Side-chain requirements of a nanobody directed at a HigA family antidote protein

The surface covered by the nanobody was a largely helical patch of the target, a HigA family addiction module antidote protein. Aromatic and aliphatic side chains made up much of it, interspersed with glutamates and an arginine, and a few loop residues completed the site. All structures and outcomes reported here were computed from a structural model and remain plausible but untested predictions.

Target sequence: MRKLKPVTPGELLREEFLIPMGLTQYGLAKEIGVPAQRIGDIVGGKRAITADTDLRLCRFFGLSNGYWLRAQAAYDTEVAEEALAKTLAKIRPWAGVPTHAGSRA

Starting nanobody sequence: EVQLVESGGGLVQPGGSLRLSCAASGFSILYSSGIGWVRRAPGKGEELVAYINPLAEVTDYADSVKGRFTISADISKNTAYLQMNSLRVEDTAVYYCAKLLYFRPNFYSHWGQGTLVTVSS

This is the structural model for those sequences.
């Protein structure tokens, strides 16, 4: 099975928050004190999530700070992995990485 | 469309272990409000035993299972797991995987069909 297409932070906002909660883009913009166009651009995938926007959304939705930035990073990484597949295959992992570094149970 | 398929149930003796799996399709666990495991015993109500939201970095457990059950998710397989250790007769139930709504327990948008766990000598 193919992987699902990457989901932008704007798609996440619309599909998992706005639609189920019955909340409009305009209504959200008013609640968090930003221009409605900012929300529209995010939902449309034309605007990246900034720390300012993340904090406002996290406060409003009761999420841990950084939630939307993590969503942005996941999206950007997934897209970049596909685009860079051949380039990354040419990079040889450093063989000397200790197994105890960064390892936790 | 959104589907959740549980597996891994079965008969096990007290003190044993089982791992339940919840394969998700039609949505990404990573880009969701979270996944919960809910159990229903015959003649009893339902209980949310474990919940995970990877992006929110949240896991939580019912007091009845803390220290014995562990929820996790493998994003690359779009699958959530419930590792159940030190099983007791009272853990006998049908276990459902559920997609959460509103990032809150007890609000679910979709349910799996359930997998039976029987803990008996």
């Amino acid at each position: 099975m193919r992987k699902l297409k990457p989901v932008t932070p704007g798609e996440l906002l619309r599909e998992e928050f706005l639609i189920p909660m019955g909340l409009t883009q305009y209504g959200l913009a008013k609640e968090i004190g930003v221009p409605a166009q900012r929300i529209g651009d995010i939902v449309g995938g034309k605007r990246a999530i900034t720390a300012d926007t993340d904090l406002r959304l996290c406060r409003f939705f009761g999420l841990s700070n950084g939630y939307w930035l993590r969503a942005q990073a996941a999206y950007d990484t997934e897209v970049a992995e596909e685009a860079l597949a051949k380039t990354l295959a040419k990079i040889r992992p450093w063989a000397g990485v200790p197994t105890h570094a960064g390892s936790r149970a | 469309e959104v589907q959740l398929v549980e597996s891994g149930g079965g008969l096990v003796q007290p003190g044993g272990s089982l791992r339940l799996s919840c394969a998700a399709s039609g949505f990404s666990i990573l880009y969701s409000s979270g996944i919960g495991w809910v159990r229903r015993a015959p003649g009893k109500g339902e209980e949310l035993v474990a919940y995970i939201n990877p992006l929110a970095e949240v896991t939580d457990y019912a007091d009845s299972v803390k220290g014995r059950f562990t929820i996790s998710a493998d994003i690359s397989k779009n699958t959530a797991y419930l590792q159940m250790n030190s099983l007791r007769v009272e853990d006998t139930a049908v276990y459902y995987c559920a997609k959460l709504l509103y990032f809150r327990p007890n609000f679910y948008s979709h349910w799996g069909q359930g997998t039976l766990v029987t803990v008996s000598s």

Residues were numbered sequentially along each chain, without an antibody numbering scheme. Each mutant was made from, and compared with, the best design so far, initially the starting nanobody.

The predicted affinity of the S33D mutant came out far behind that of the starting design. Ser33, in the binder's first complementarity-determining loop (CDR1), had hydrogen-bonded to target Glu16 through both backbone and side chain. The mutant could not be placed reliably on the target, plausibly because aspartate replaced a hydrogen-bond donor with a negative charge beside the glutamate.

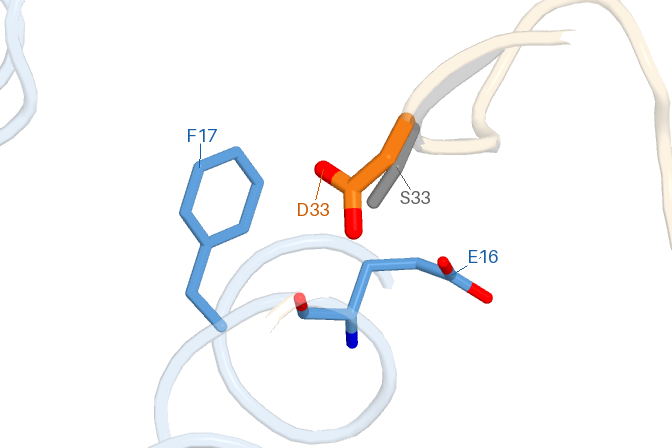
S33D laid onto the earlier pose, with the old side chain in gray, the new one in orange, and target Glu16 and Phe17 in blue. In every panel, a dashed line is a polar contact in that particular model; the description keeps to bonds found in a majority of the models.

The Y31A mutant was also built from the starting design and was predicted to be neither appreciably stronger nor weaker. In CDR1, Tyr31 had rested against target Val7 and Ala74 and hydrogen-bonded to Glu78, whereas alanine kept only the Val7 contact. Elsewhere, binder Tyr102 left target Pro20 for Phe17, Leu63 and the backbone of Phe61, while binder Ser33 lost its backbone bond and Phe103 parted from target Tyr67. Gains and losses may have cancelled, and tyrosine was retained.

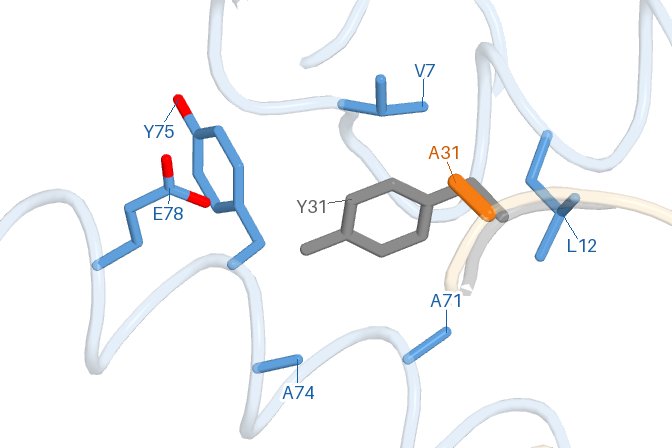
Y31A with target Val7, Leu12, Ala71, Ala74, Tyr75 and Glu78.

For A56K, the computed binding outlook was strongly negative. Ala56, in CDR2, had lain against target Tyr67 while its backbone hydrogen-bonded to target Ser64. No dependable complex was obtained with lysine, suggesting that a long, charged side chain was hard to accommodate where the loop approached the target so closely.

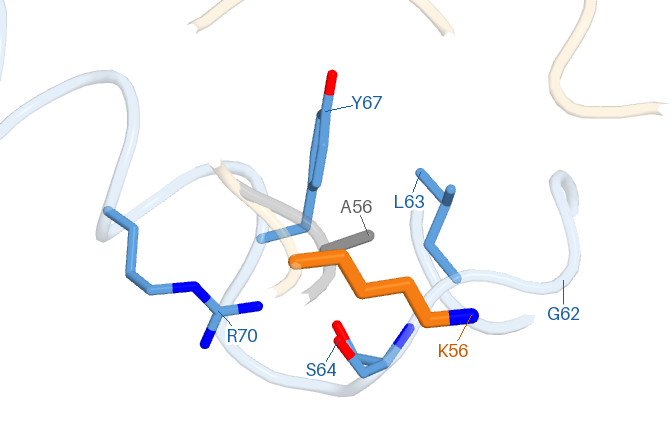
A56K laid onto the earlier pose, with target Gly62, Leu63, Ser64, Tyr67 and Arg70.

When L55W was made, binding was predicted to be much poorer. Leu55 of CDR2 had nestled among target Tyr67, Arg70 and Ala71, with a backbone hydrogen bond to Arg70. The mutant's position on the target was uncertain. Although tryptophan is also hydrophobic, its broad, rigid ring probably did not fit the space that leucine filled.

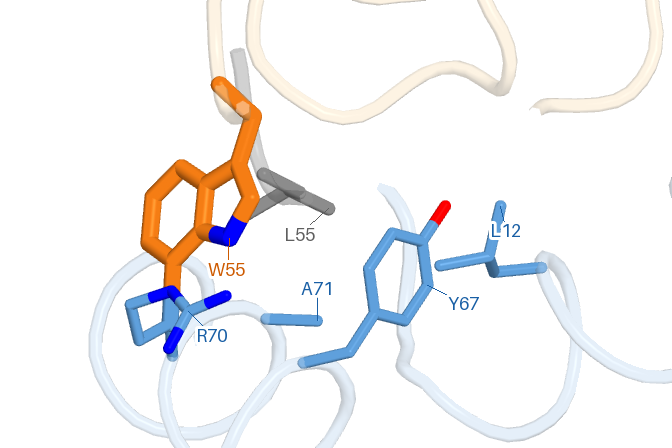
L55W with target Leu12, Tyr67, Arg70 and Ala71.

The binder was next modified through F27L and L55Q together, and its predicted affinity fell sharply. Phe27 in CDR1 had only grazed target Leu4, whereas Leu55 had been seated against target Tyr67, Arg70 and Ala71. No convincing binding mode emerged. A polar amide in that largely nonpolar seat was a plausible cause, but this mutant did not separate the two mutations.

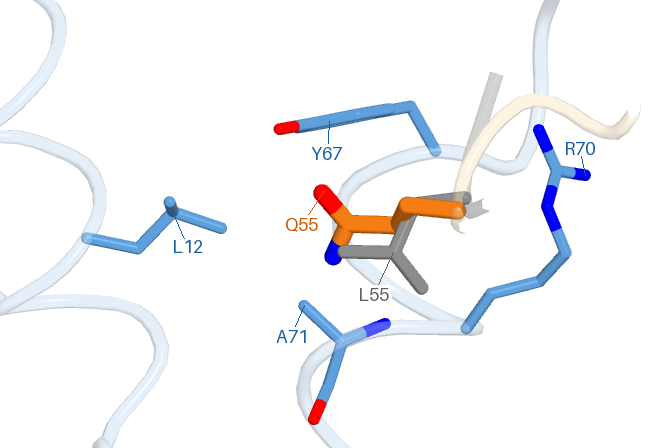
L55Q laid onto the earlier pose, with target Leu12, Tyr67, Arg70 and Ala71.

Were S32G and L55I adopted, the target was expected to be held far more weakly. Ser32 of CDR1 had lightly touched target Leu12, Glu16 and Tyr67, the last also a partner of binder Leu55. The mutant's contacts could not be assigned with confidence. Glycine may have loosened CDR1, or isoleucine, which branches nearer the backbone than leucine, may have fitted poorly in CDR2.

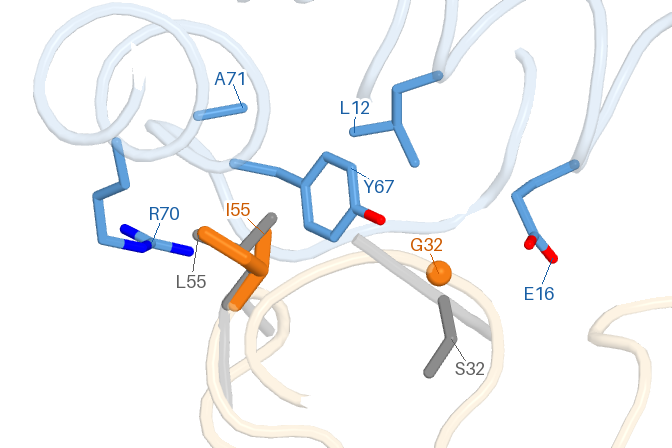
L55I and S32G with target Leu12, Glu16, Tyr67, Arg70 and Ala71.

Set against the starting design, the G26V mutant came out ahead in predicted affinity. Gly26 in CDR1 had made no consistent contact, and valine just reached target Leu4. In CDR3, Tyr102 exchanged its packing against target Pro20 for Phe17 and Leu63, and Phe103 exchanged target Tyr67 for Met21. So light a touch on Leu4 hardly explained the gain, and valine may also have restrained the loop. This mutant became the best design so far.

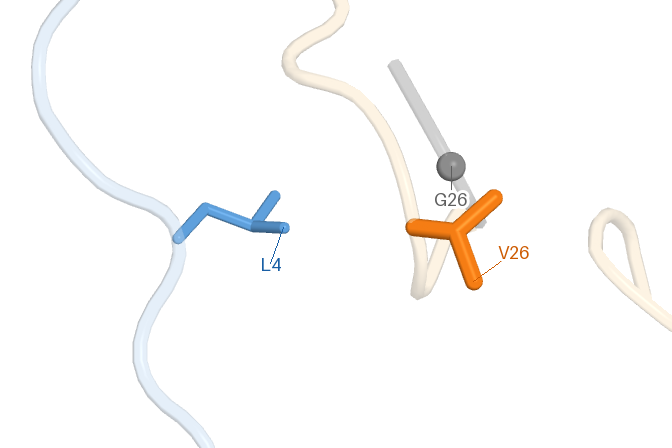
G26V with target Leu4.

The S28M mutant, built from the Val26 design, was modelled as much the weaker binder. Ser28 of CDR1 had merely brushed target Leu4, yet with methionine the nanobody found no well-defined placement. That marginal contact did not account for so large a loss.

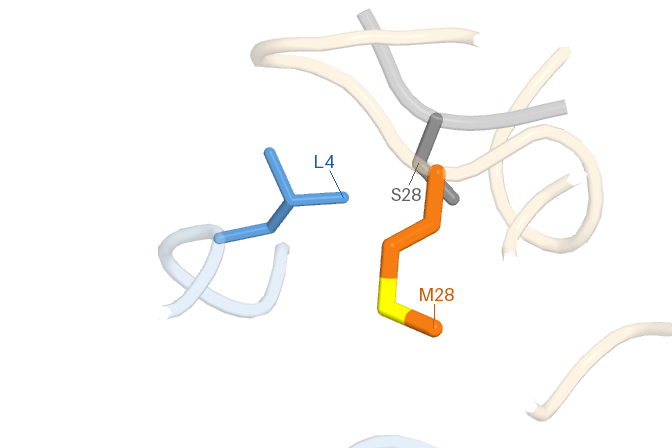
S28M with target Leu4.

The predicted outlook for Y31I combined with A56G was strongly unfavorable. In the best design so far, binder Tyr31 lay against target Val7 and Ala74 and hydrogen-bonded to Glu78 and the backbone of Ala74 and Tyr75, while binder Ala56 met target Ser64 and Tyr67. The mutant gave no trustworthy complex. Isoleucine lacks the tyrosine hydroxyl and glycine lacks the alanine methyl group, so either change could have contributed.

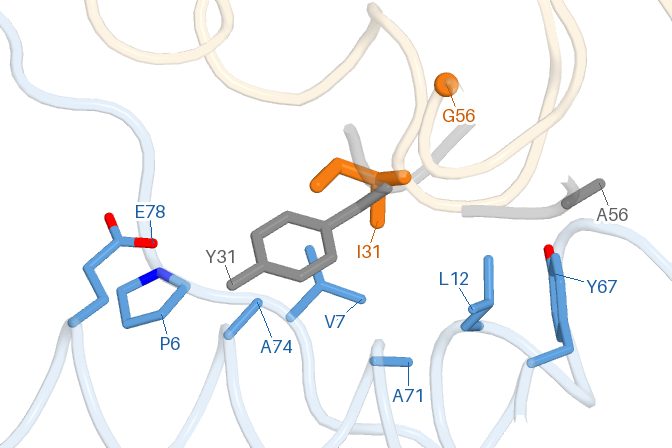
Y31I and A56G laid onto the earlier pose, with target Pro6, Val7, Leu12, Tyr67, Ala71, Ala74 and Glu78.

With Y31R, binding was expected to be far poorer. Arginine stayed against target Ala74 and formed a salt bridge with Glu78, but gave up tyrosine's contact with target Val7 and its bonds to the target backbone. Binder Ser33 also lost its backbone bond to target Glu16. Charge pairing apparently could not make up for the poorer fit of a long, flexible side chain.

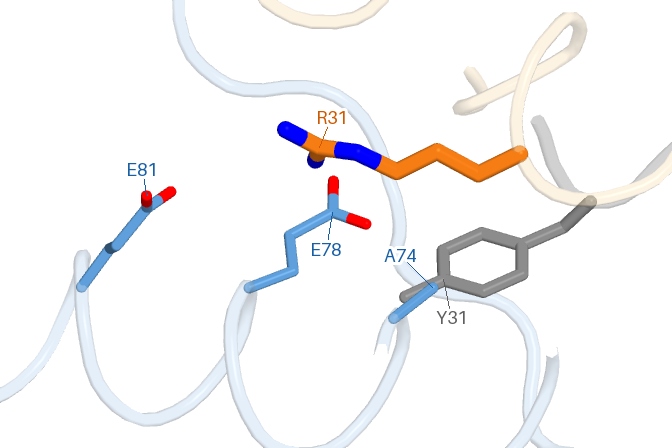
Y31R, with the old binder laid onto the new pose, beside target Ala74, Glu78 and Glu81.

Through E57L and F103G the binder was altered in CDR2 and CDR3 at once, and its predicted affinity rose. Leu57 still lay against target Arg70, although the glutamate's salt bridge was gone. Phe103 had pressed against target Phe17, Met21 and Phe61, whereas glycine only skimmed Phe17 and Leu63. Binder Tyr102 left target Leu63 and gained hydrogen bonds to the backbone of Glu16 and Pro20, binder Tyr31 gained packing against target Tyr75, and binder Ser33 lost its backbone bond. Removing the ring may have let CDR3 settle differently, but neither mutation could be credited alone. Both were carried forward with Val26.

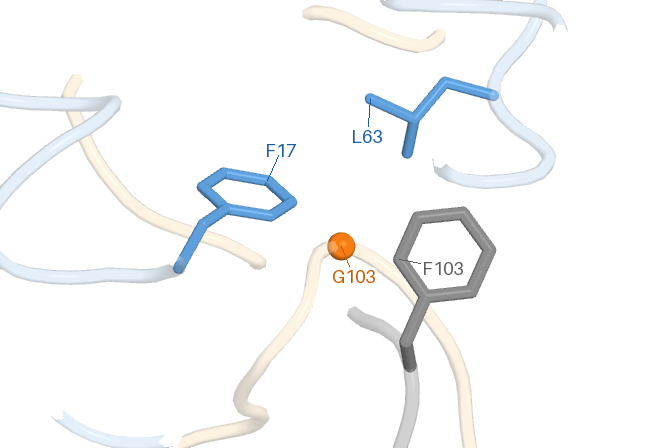
F103G, with the old binder laid onto the new pose, beside target Phe17 and Leu63.

Were Y31F adopted, the model indicated, the target would be held more weakly. Phenylalanine preserved the ring's contacts with target Pro6, Val7, Ala74 and Tyr75, but lost the hydrogen bonds to Glu78 and the backbone of Ala74 and Tyr75. The hydroxyl therefore seemed useful when a ring occupied this site, although alanine had been tolerated in an earlier background, alongside shifts in CDR3.

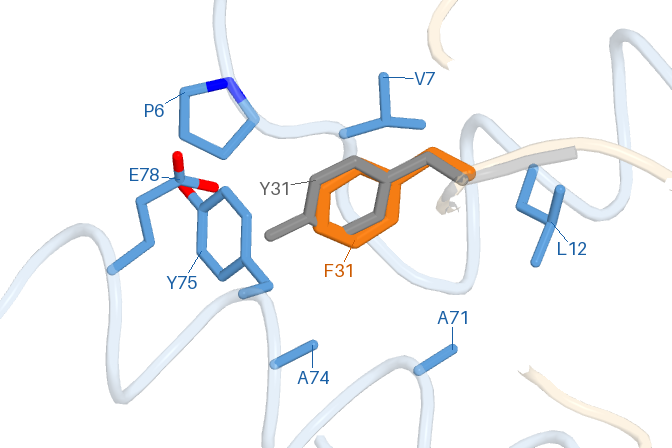
Y31F with target Pro6, Val7, Leu12, Ala71, Ala74, Tyr75 and Glu78.

The computed affinity of the Y102R mutant came out ahead of the best design so far. In CDR3, Tyr102 had covered target Pro20 and Met21 and bonded to the backbone of Glu16 and Pro20. Arginine instead lay against target Phe17 and Met21. Binder Ser33 regained its backbone bond to target Glu16, while binder Tyr31 lost its packing against target Pro6 and Tyr75 and its bond to Ala74. Arginine's aliphatic stem and flat, cationic tip may have suited the methionine and the aromatic ring. The mutation was kept.

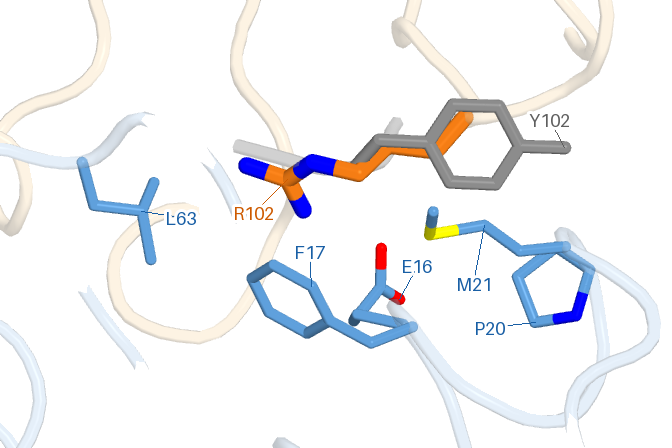
Y102R with target Glu16, Phe17, Pro20, Met21 and Leu63.

Built from this Arg102 design, the A56L mutant was predicted to be by far the weaker binder. Leucine touched target Leu63 and Ser64 as well as Tyr67, but alanine's backbone hydrogen bond to Ser64 disappeared. Binder Ser33 also lost its backbone bond, although Tyr31 recovered the contacts it had just given up. As with lysine, extra bulk probably pushed CDR2 away from its close approach.

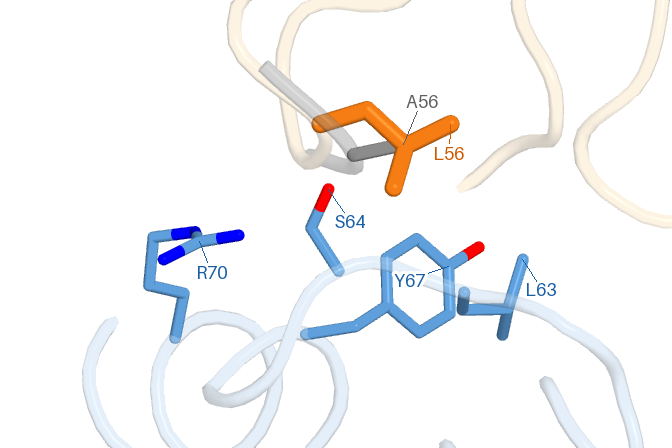
A56L with target Leu63, Ser64, Tyr67 and Arg70.

For G103S, the modelled binding outlook was roughly neutral. Glycine at this CDR3 position now only grazed target Pro20, and serine did the same. Binder Arg102 gained a hydrogen bond to the backbone of target Phe61 without evident benefit. Either small residue appeared acceptable, and glycine stayed.

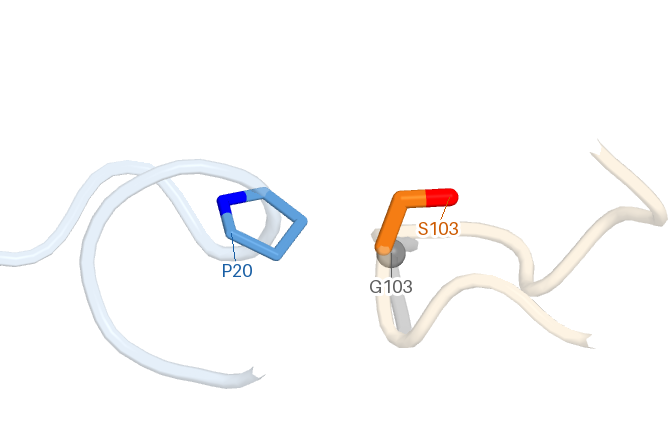
G103S with target Pro20.

When L55Q was made on its own, binding was predicted to be much poorer. Leucine had still been lodged among target Tyr67, Arg70 and Ala71, and the mutant had no reliable bound arrangement. Glutamine was thus sufficient for a large loss in this background, presumably because its amide was a poor substitute for leucine's branched hydrocarbon tip.

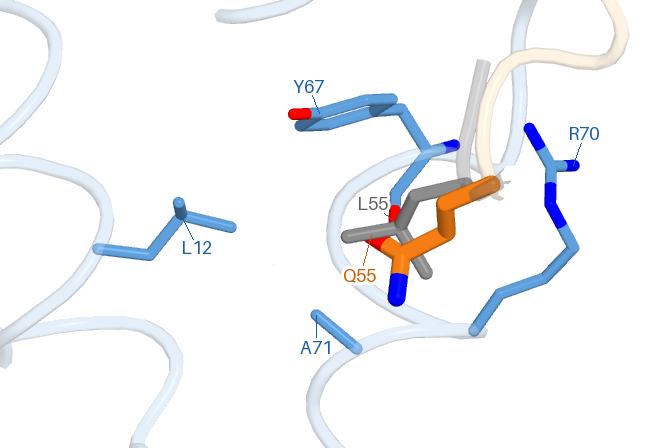
L55Q with target Leu12, Tyr67, Arg70 and Ala71.

The binder was modified through L55T, and its computed affinity dropped steeply. Threonine kept the contacts with target Tyr67 and Ala71 and the backbone bond to Arg70, but no longer packed against that arginine. Binder Ser33 and Ala56 lost their backbone bonds to target Glu16 and Ser64, respectively. Binder Tyr31 gained packing against target Pro6 and Tyr75, and its hydrogen bond moved from the Tyr75 backbone to that of Ala74. The shorter, more polar side chain probably underfilled the site and let the nanobody shift.

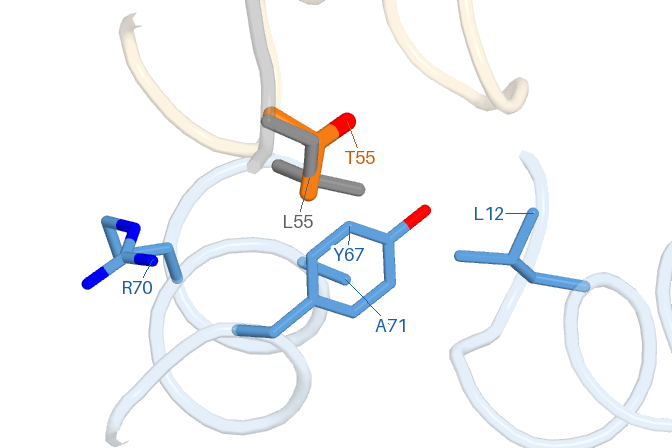
L55T with target Leu12, Tyr67, Arg70 and Ala71.

The best design overall carried G26V, E57L, Y102R and F103G. It was predicted to bind far better than the starting nanobody, and its interface was modelled with confidence.

Final nanobody sequence: EVQLVESGGGLVQPGGSLRLSCAASVFSILYSSGIGWVRRAPGKGEELVAYINPLALVTDYADSVKGRFTISADISKNTAYLQMNSLRVEDTAVYYCAKLLRGRPNFYSHWGQGTLVTVSS

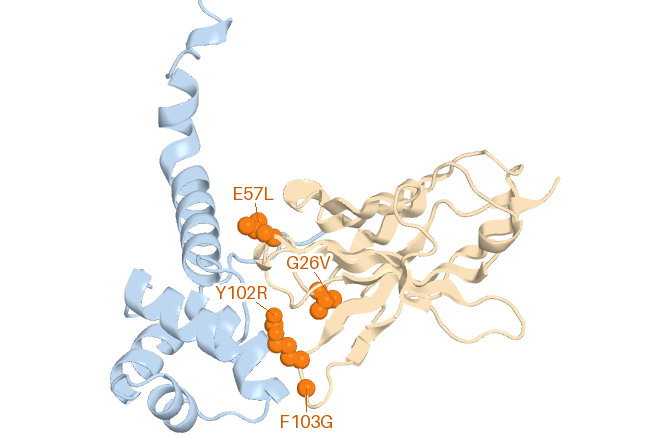
The final complex, with the target in pale blue, the binder in pale orange and the side chains that differ from the start as orange spheres.

Taken together, the predictions favored a closely fitted CDR2. Leucine at binder position 55 suited target Tyr67, Arg70 and Ala71, and alanine at 56 allowed the backbone to reach target Ser64. In CDR1 they favored serine at 33, bonded to target Glu16, which also formed a salt bridge with the unvaried binder Lys99. Tyrosine at 31 offered a ring to target Val7 and Ala74 and a hydroxyl to nearby polar groups, although alanine matched it in the starting design. Valine was preferred to glycine at 26.

Against target Phe17, Pro20 and Met21, the favored CDR3 presented the unvaried Leu101, arginine at 102 and a small residue at 103. Glycine at 103 was favored jointly with leucine at 57, so a salt bridge to target Arg70 appeared dispensable in that combination. The predictions argued against larger or polar replacements for binder Leu55, bulk at 56, an acidic side chain at 33, methionine at 28, and arginine or phenylalanine at 31.